Client: The target is a bacterial hemerythrin-like domain-containing protein.

Its sequence: MFEFLTANPAVALLKADHDRVKELFDRFEAAKTRPARVKIVRAALVELKVHAAIEEELFYPAVRKPVGKDIMNEADEEHHVAKLLIAELDAMDGTEDHFDAKFHVLAENVRHHIQEEEGEMLPKAQKVKLDFAALADKMTARKEKLLASGVPPVGEDAMVKASRGKGDSSARAAKRKPPKLPKRRS

The starting minibinder: SMSEEEKEKFQLRMHKQKFRIFKANPEIIGKKLAKDYSENDFDNLSPKEEEEFILFLKFMAYVLKNL

Modelled complex:
Amino acid sequence: MFEFLTANPAVALLKADHDRVKELFDRFEAAKTRPARVKIVRAALVELKVHAAIEEELFYPAVRKPVGKDIMNEADEEHHVAKLLIAELDAMDGTEDHFDAKFHVLAENVRHHIQEEEGEMLPKAQKVKLDFAALADKMTARKEKLLASGVPPVGEDAMVKASRGKGDSSARAAKRKPPKLPKRRS
Amino acid sequence: SMSEEEKEKFQLRMHKQKFRIFKANPEIIGKKLAKDYSENDFDNLSPKEEEEFILFLKFMAYVLKNL
Repeated sequence: MFEFLTANPAVALLKADHDRVKELFDRFEAAKTRPARVKIVRAALVELKVHAAIEEELFYPAVRKPVGKDIMNEADEEHHVAKLLIAELDAMDGTEDHFDAKFHVLAENVRHHIQEEEGEMLPKAQKVKLDFAALADKMTARKEKLLASGVPPVGEDAMVKASRGKGDSSARAAKRKPPKLPKRRS
Repeated sequence: SMSEEEKEKFQLRMHKQKFRIFKANPEIIGKKLAKDYSENDFDNLSPKEEEEFILFLKFMAYVLKNL
């Protein structure tokens, strides 16, 4: 069975992204040096941000109603959790004690999301009466634009920065201090 | 129903989009195509499997033409 050649083009594009991300997860496990692991994580974060943007801006809106809110709401929350971890990893330099463990958790969550998406959402989405060729053209064009112009931070980045400020106690205490306190440190 | 010209335009559009994905992911898509090819029993193809094999041959010709 020639799965790639028989898949609709929008689904084929998403599955290719999924396989590339899963390959990056495998390469991370096999990597033997700190610089190699950090490089792989950075590549995976870019891939995941672009992939999530394509789905959230184009694919999910196109299939949301016929696929149904239970499946789509769960996918939204899985994206949110993944983007929180992406934002946290983006703020780390790769030397932190929890860096590898955090990427492991991200990878596990993304693998689960891919399994549910490919096992339930995508089969239902393929049955929708839609011009998937036109959708795939839009998805490809958006992906190329994001890679060319720079991938923006995920929206969750603001929540992560606020949480790190609170974790650095003096910045959080300064927010609650009386009027003569120094400015908060970032 | 679709005319012959409309069917040809649609097939070309599909090949173009699949080729873009292949070019962006040559090792991943190449491995998928190679696995699909190696797992077929060419002595006992069903009509559906034969149609898919013809599609594979047409796509590979498209790839060679556009390299």

Consultant: Every structure and outcome here comes from prediction, not measurement.

Client: What does Q17I/K31R do to the binder?

Consultant: Binder Gln17, in helix 1, rests against target Pro9 and Ala133 and hydrogen-bonds to Asp137 and the Ala133 backbone. Binder Lys31, in helix 2, has no steady contact. The variant is predicted to bind far more weakly than the start, with no reliable placement. Isoleucine's side chain cannot make those hydrogen bonds, a plausible cause, though the swaps are not separated.

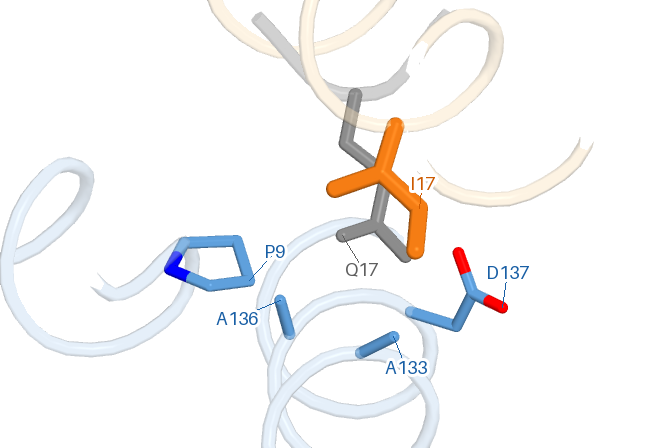
Q17I, with the old side chain gray, the new one orange, and target Pro9, Ala133, Ala136 and Asp137 blue. These views use one predicted model apiece and draw its polar contacts as dashes; a bond that most other predictions lack is treated as absent in the text.

Client: And I28K/F56A?

Consultant: Binder Ile28, in helix 2, lies against target Asp19 and Arg20; binder Phe56, in helix 3, covers target Phe2 and Leu5. Predicted binding is greatly reduced, so the start remains the reference. No dependable complex emerges. Alanine probably leaves a hydrophobic gap, and target Arg20 may repel lysine.

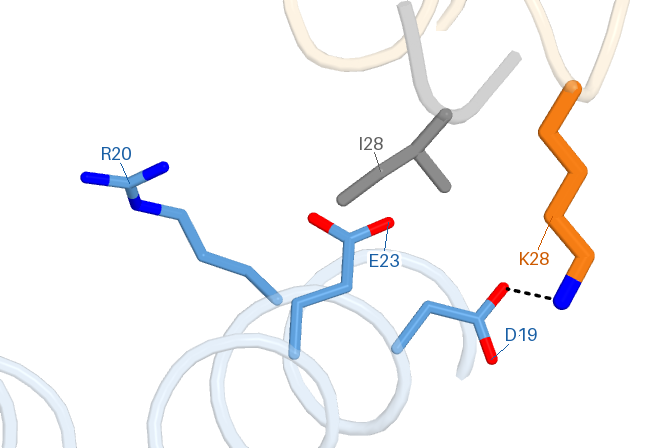
I28K beside target Asp19, Arg20 and Glu23.

Client: What about K48Y/F56M?

Consultant: Both are in binder helix 3, where Lys48 has no lasting partner and Phe56 meets target Phe2 and Leu5. This comes out far behind in the prediction, with its docking uncertain. Methionine is hydrophobic but may be a poor substitute for a flat ring; the tyrosine could also contribute.

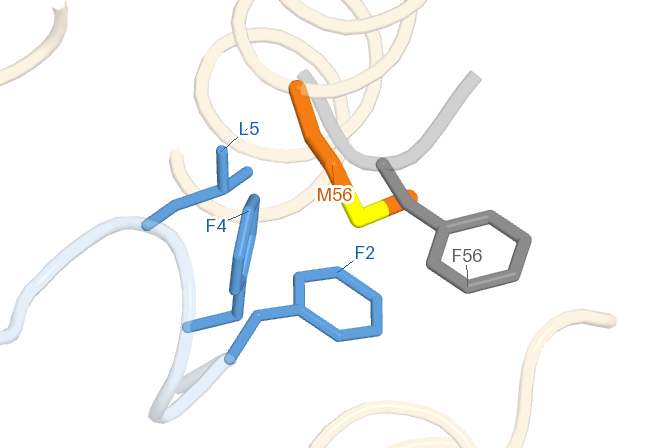
F56M with target Phe2, Phe4 and Leu5.

Client: How does Q17V/F59D fare?

Consultant: Binder Gln17 hydrogen-bonds to target Ala133 and Asp137, and Phe59, in helix 3, touches target Leu5. The pair is predicted to be very harmful, and no clear binding position remains. Valine lacks glutamine's amide, while aspartate puts charge beside a hydrophobic residue. Either could be responsible.

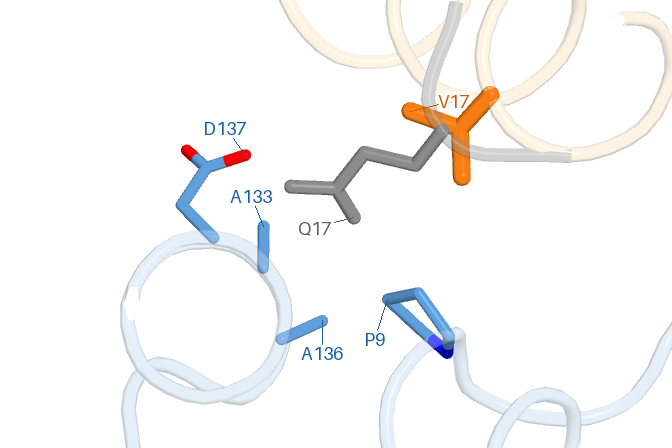
Q17V, overlaid on the reference pose, near target Pro9, Ala133 and Asp137.

Client: And A24L/K31R?

Consultant: Binder Ala24, in helix 1, only grazes target Arg20, and binder Lys31 has no steady partner. This variant is predicted to bind far more tightly and becomes the reference. Leu24 nestles against target Thr140 and Lys143, while Arg31 forms a salt bridge with target Glu23. Binder Arg20 also gains a bridge to target Glu144, though some helix 1 packing is lost. Leucine likely fills space that alanine leaves empty, and arginine may reach the acid more easily than lysine. Neither swap can take sole credit.

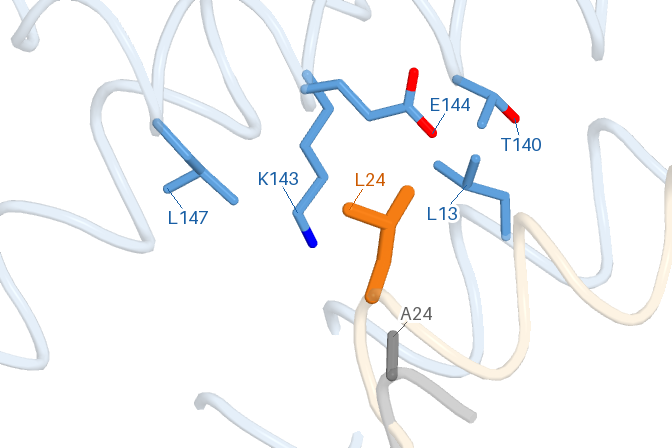
A24L among target Leu13, Thr140, Lys143, Glu144 and Leu147.

Client: What does N40L/E52N do on that background?

Consultant: Binder Asn40, in a loop, just brushes target Met1. Binder Glu52, in helix 3, contacts target Met1 and Thr6 and hydrogen-bonds to the Phe2 backbone. Predicted binding is improved, and both swaps join the reference. Leu40 now lies against target Phe2, and Asn52 hydrogen-bonds to the target's Met1 backbone. Binder Phe22 also meets target Phe4, and binder Asp36 bonds to the target's Phe2 backbone. Together the swaps seem to give a closer fit around the target's N-terminus.

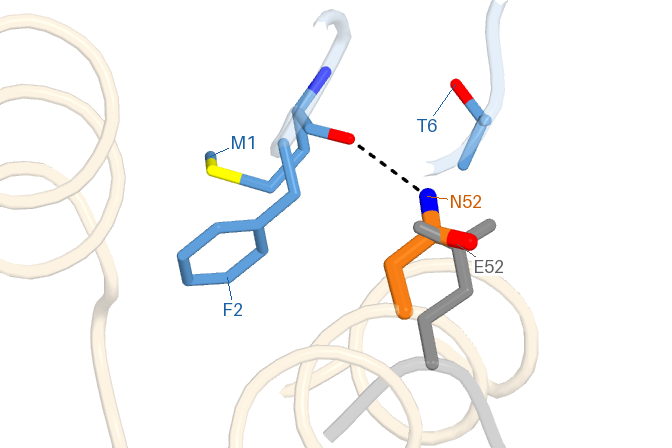
E52N with target Met1, Phe2 and Thr6.

Client: What about N25L/I28K?

Consultant: Binder Asn25, in a loop, touches target Ala16 and hydrogen-bonds to Asp17. Binder Ile28 sits against target Asp19, Arg20 and Glu23. The variant is predicted to bind much worse than the reference and cannot be placed with confidence. Leucine gives up a side-chain hydrogen bond, and lysine may pack less well than isoleucine despite the nearby acids.

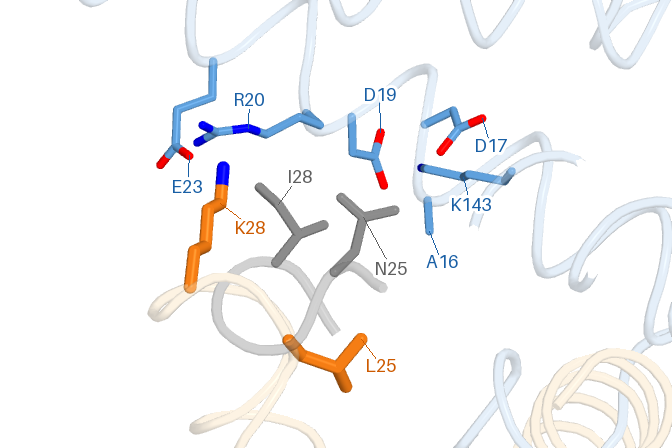
N25L/I28K, overlaid on the reference pose, with target Ala16, Asp17, Asp19, Arg20 and Glu23.

Client: And R13H/F53I?

Consultant: Binder Arg13, in helix 1, forms a salt bridge with target Asp137; Phe53, in helix 3, touches target Phe2. In the prediction this falls far behind. Neither new residue holds a target contact, and binder Lys18 loses its hold on target Phe4. Histidine is probably too short and too weakly charged for the bridge, while isoleucine may lack the ring's reach.

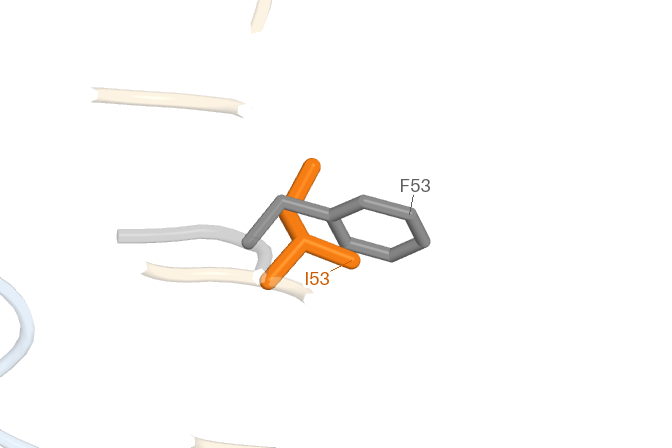
F53I, with the reference binder overlaid on the variant's pose and no target residue close enough to draw.

Client: How about R20M/L33E?

Consultant: Binder Arg20, in helix 1, leans on target Thr140 and pairs with Glu144. Binder Leu33, in helix 2, covers target Phe4 and Leu5. Predicted binding is sharply reduced, leaving no trustworthy arrangement. Likely costs are the missing salt bridge and a carboxylate pressed against a hydrophobic patch.

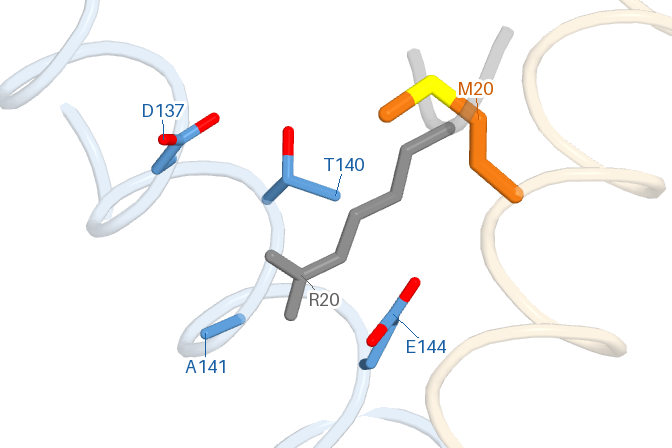
R20M near target Asp137, Thr140, Ala141 and Glu144.

Client: What happens with K18L/L40E?

Consultant: Binder Lys18, in helix 1, hydrogen-bonds to the backbone of target Phe4, Leu5 and Ala7; binder Leu40 touches target Phe2. These swaps are predicted to be severely harmful, and the binding geometry is unresolved. Lysine's amine probably anchors backbone carbonyls, which leucine cannot do, and glutamate is a poor partner for an aromatic face.

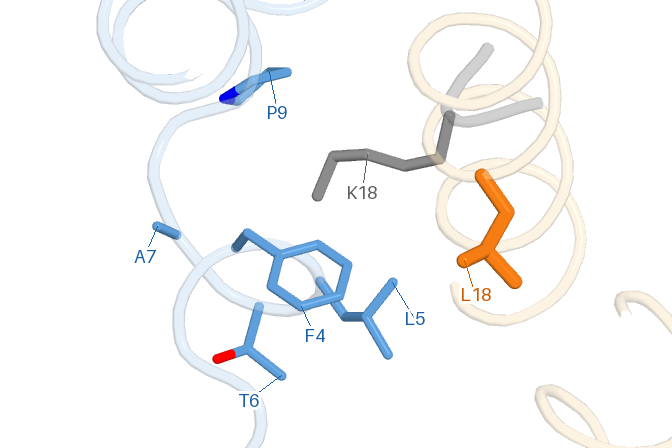
K18L beside target Phe4, Leu5, Thr6, Ala7 and Pro9.

Client: And D36L/L55I?

Consultant: Binder Asp36, in helix 2, contacts target Met1 and Phe2 and bonds to the latter's backbone. Binder Leu55, in helix 3, meets target Leu5. The variant is predicted to bind much more weakly, without a credible docking. Losing the backbone bond may matter, as may isoleucine's different branching.

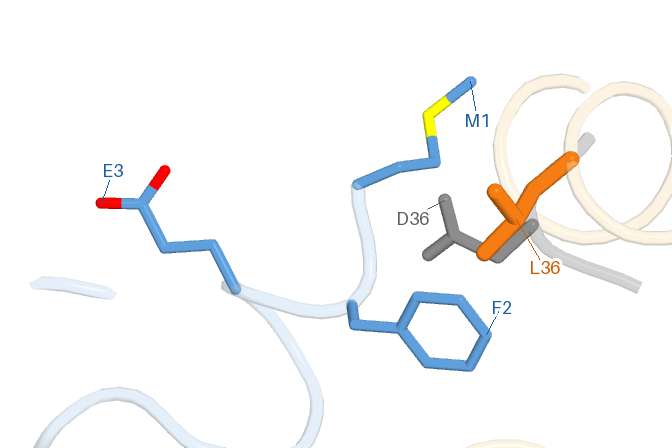
D36L with target Met1, Phe2 and Glu3.

Client: What about K7R/L40M?

Consultant: Binder Lys7, in helix 1, makes no consistent contact, while Leu40 rests on target Phe2. Predicted binding is essentially unchanged, so the reference stays. Arg7 finds no steady partner either, and Met40 touches target Met1 and Phe2. Position 40 appears to accept either hydrophobic side chain.

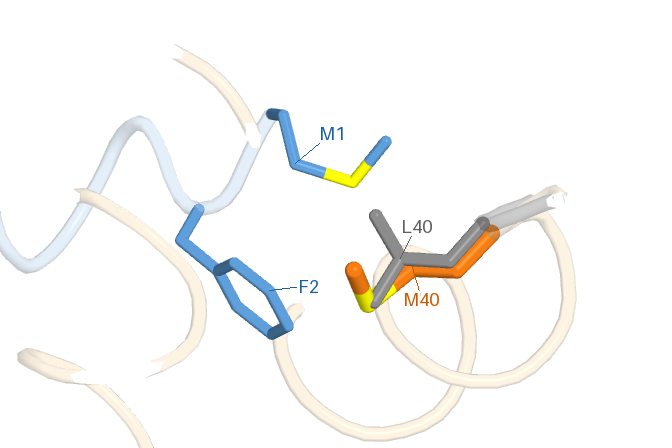
L40M next to target Met1 and Phe2.

Client: How does D36V/F56W do?

Consultant: Binder Asp36 bonds to the target's Phe2 backbone, and binder Phe56 spans target Phe2 and Leu5. The prediction puts this far behind. Val36 still touches target Met1 and Phe2 but lacks the hydrogen bond, and Trp56 keeps only Leu5. Binder Leu40 and Phe53 lose target Phe2, although Leu33 gains it, and binder Asn52 loses its backbone bond. The larger ring, the missing bond or both may unseat the target's N-terminus.

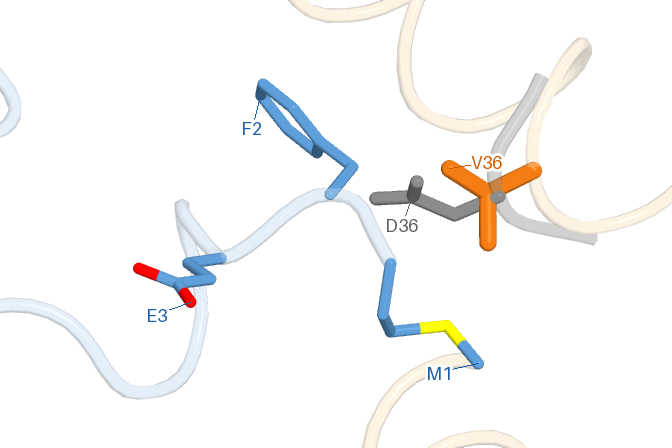
D36V beside target Met1, Phe2 and Glu3.

Client: And I28Y/F59H?

Consultant: Binder Ile28 contacts target Asp19, Arg20 and Glu23; binder Phe59 covers target Phe4 and Leu5. This is predicted to bind far worse, with no convincing bound structure. Tyrosine may be too bulky for its site, and histidine too polar for the hydrophobic patch.

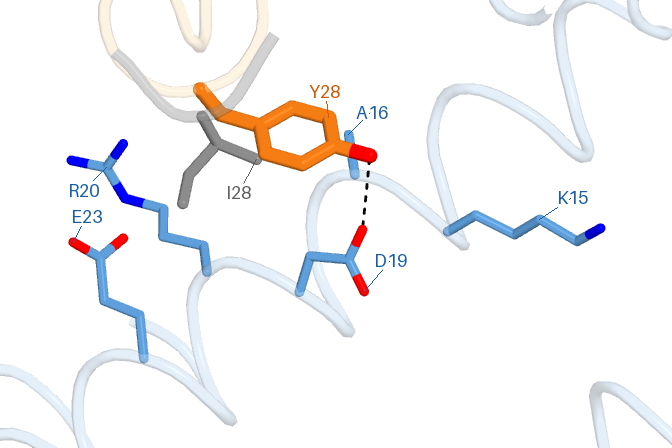
I28Y near target Lys15, Ala16, Asp19, Arg20 and Glu23.

Client: What does L24Y/D36W do?

Consultant: Binder Leu24 rests against target Thr140 and Lys143, and binder Asp36 holds target Met1 and Phe2. Predicted binding is heavily reduced. The placement is too uncertain to show why, but both large rings could crowd their sites, and tryptophan removes aspartate's hydrogen-bond acceptor.

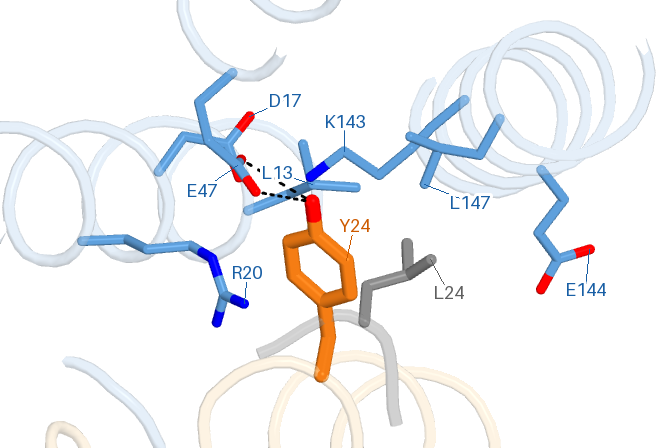
L24Y among target Leu13, Asp17, Arg20, Lys143, Glu144 and Leu147.

Client: Which design ranks highest overall?

Consultant: The one carrying A24L/K31R/N40L/E52N. It is predicted to bind far better than the start, with a confidently modelled interface.

Its sequence: SMSEEEKEKFQLRMHKQKFRIFKLNPEIIGRKLAKDYSELDFDNLSPKEEENFILFLKFMAYVLKNL

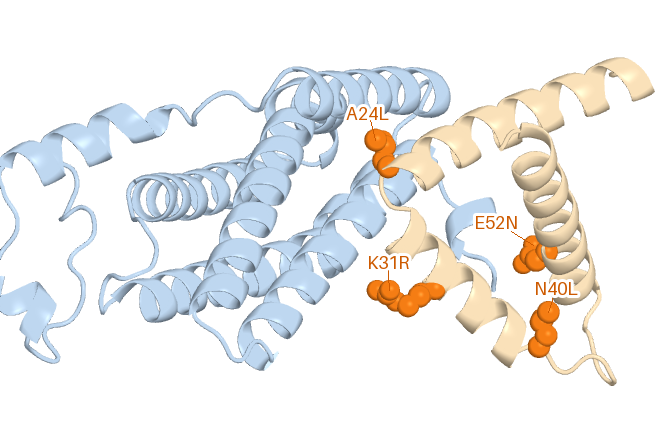
The whole final complex, with the target pale blue, the binder pale orange, and side chains that differ from the start as orange spheres.

Client: What does this target want from a binder?

Consultant: The predictions favor a hydrophobic cradle for target Phe2, Phe4 and Leu5, built from binder Leu33, Phe53, Leu55, Phe56 and Phe59, with leucine or methionine at 40. Polar binder residues Lys18, Asp36 and Asn52 hold that segment's backbone.

Along the target's helices, they favor aliphatic packing from binder Ile21, Leu24 and Ile28, hydrogen-bonding amides at 17 and 25, and arginines at 13, 20 and 31 facing target Asp137, Glu144 and Glu23, respectively.

They argue against acids in the cradle, replacing its phenylalanines, trading polar anchors for hydrophobic residues, lysine at 28, and large rings at 24, 28 or 36. Because the swaps come in pairs, each single-position preference remains an inference.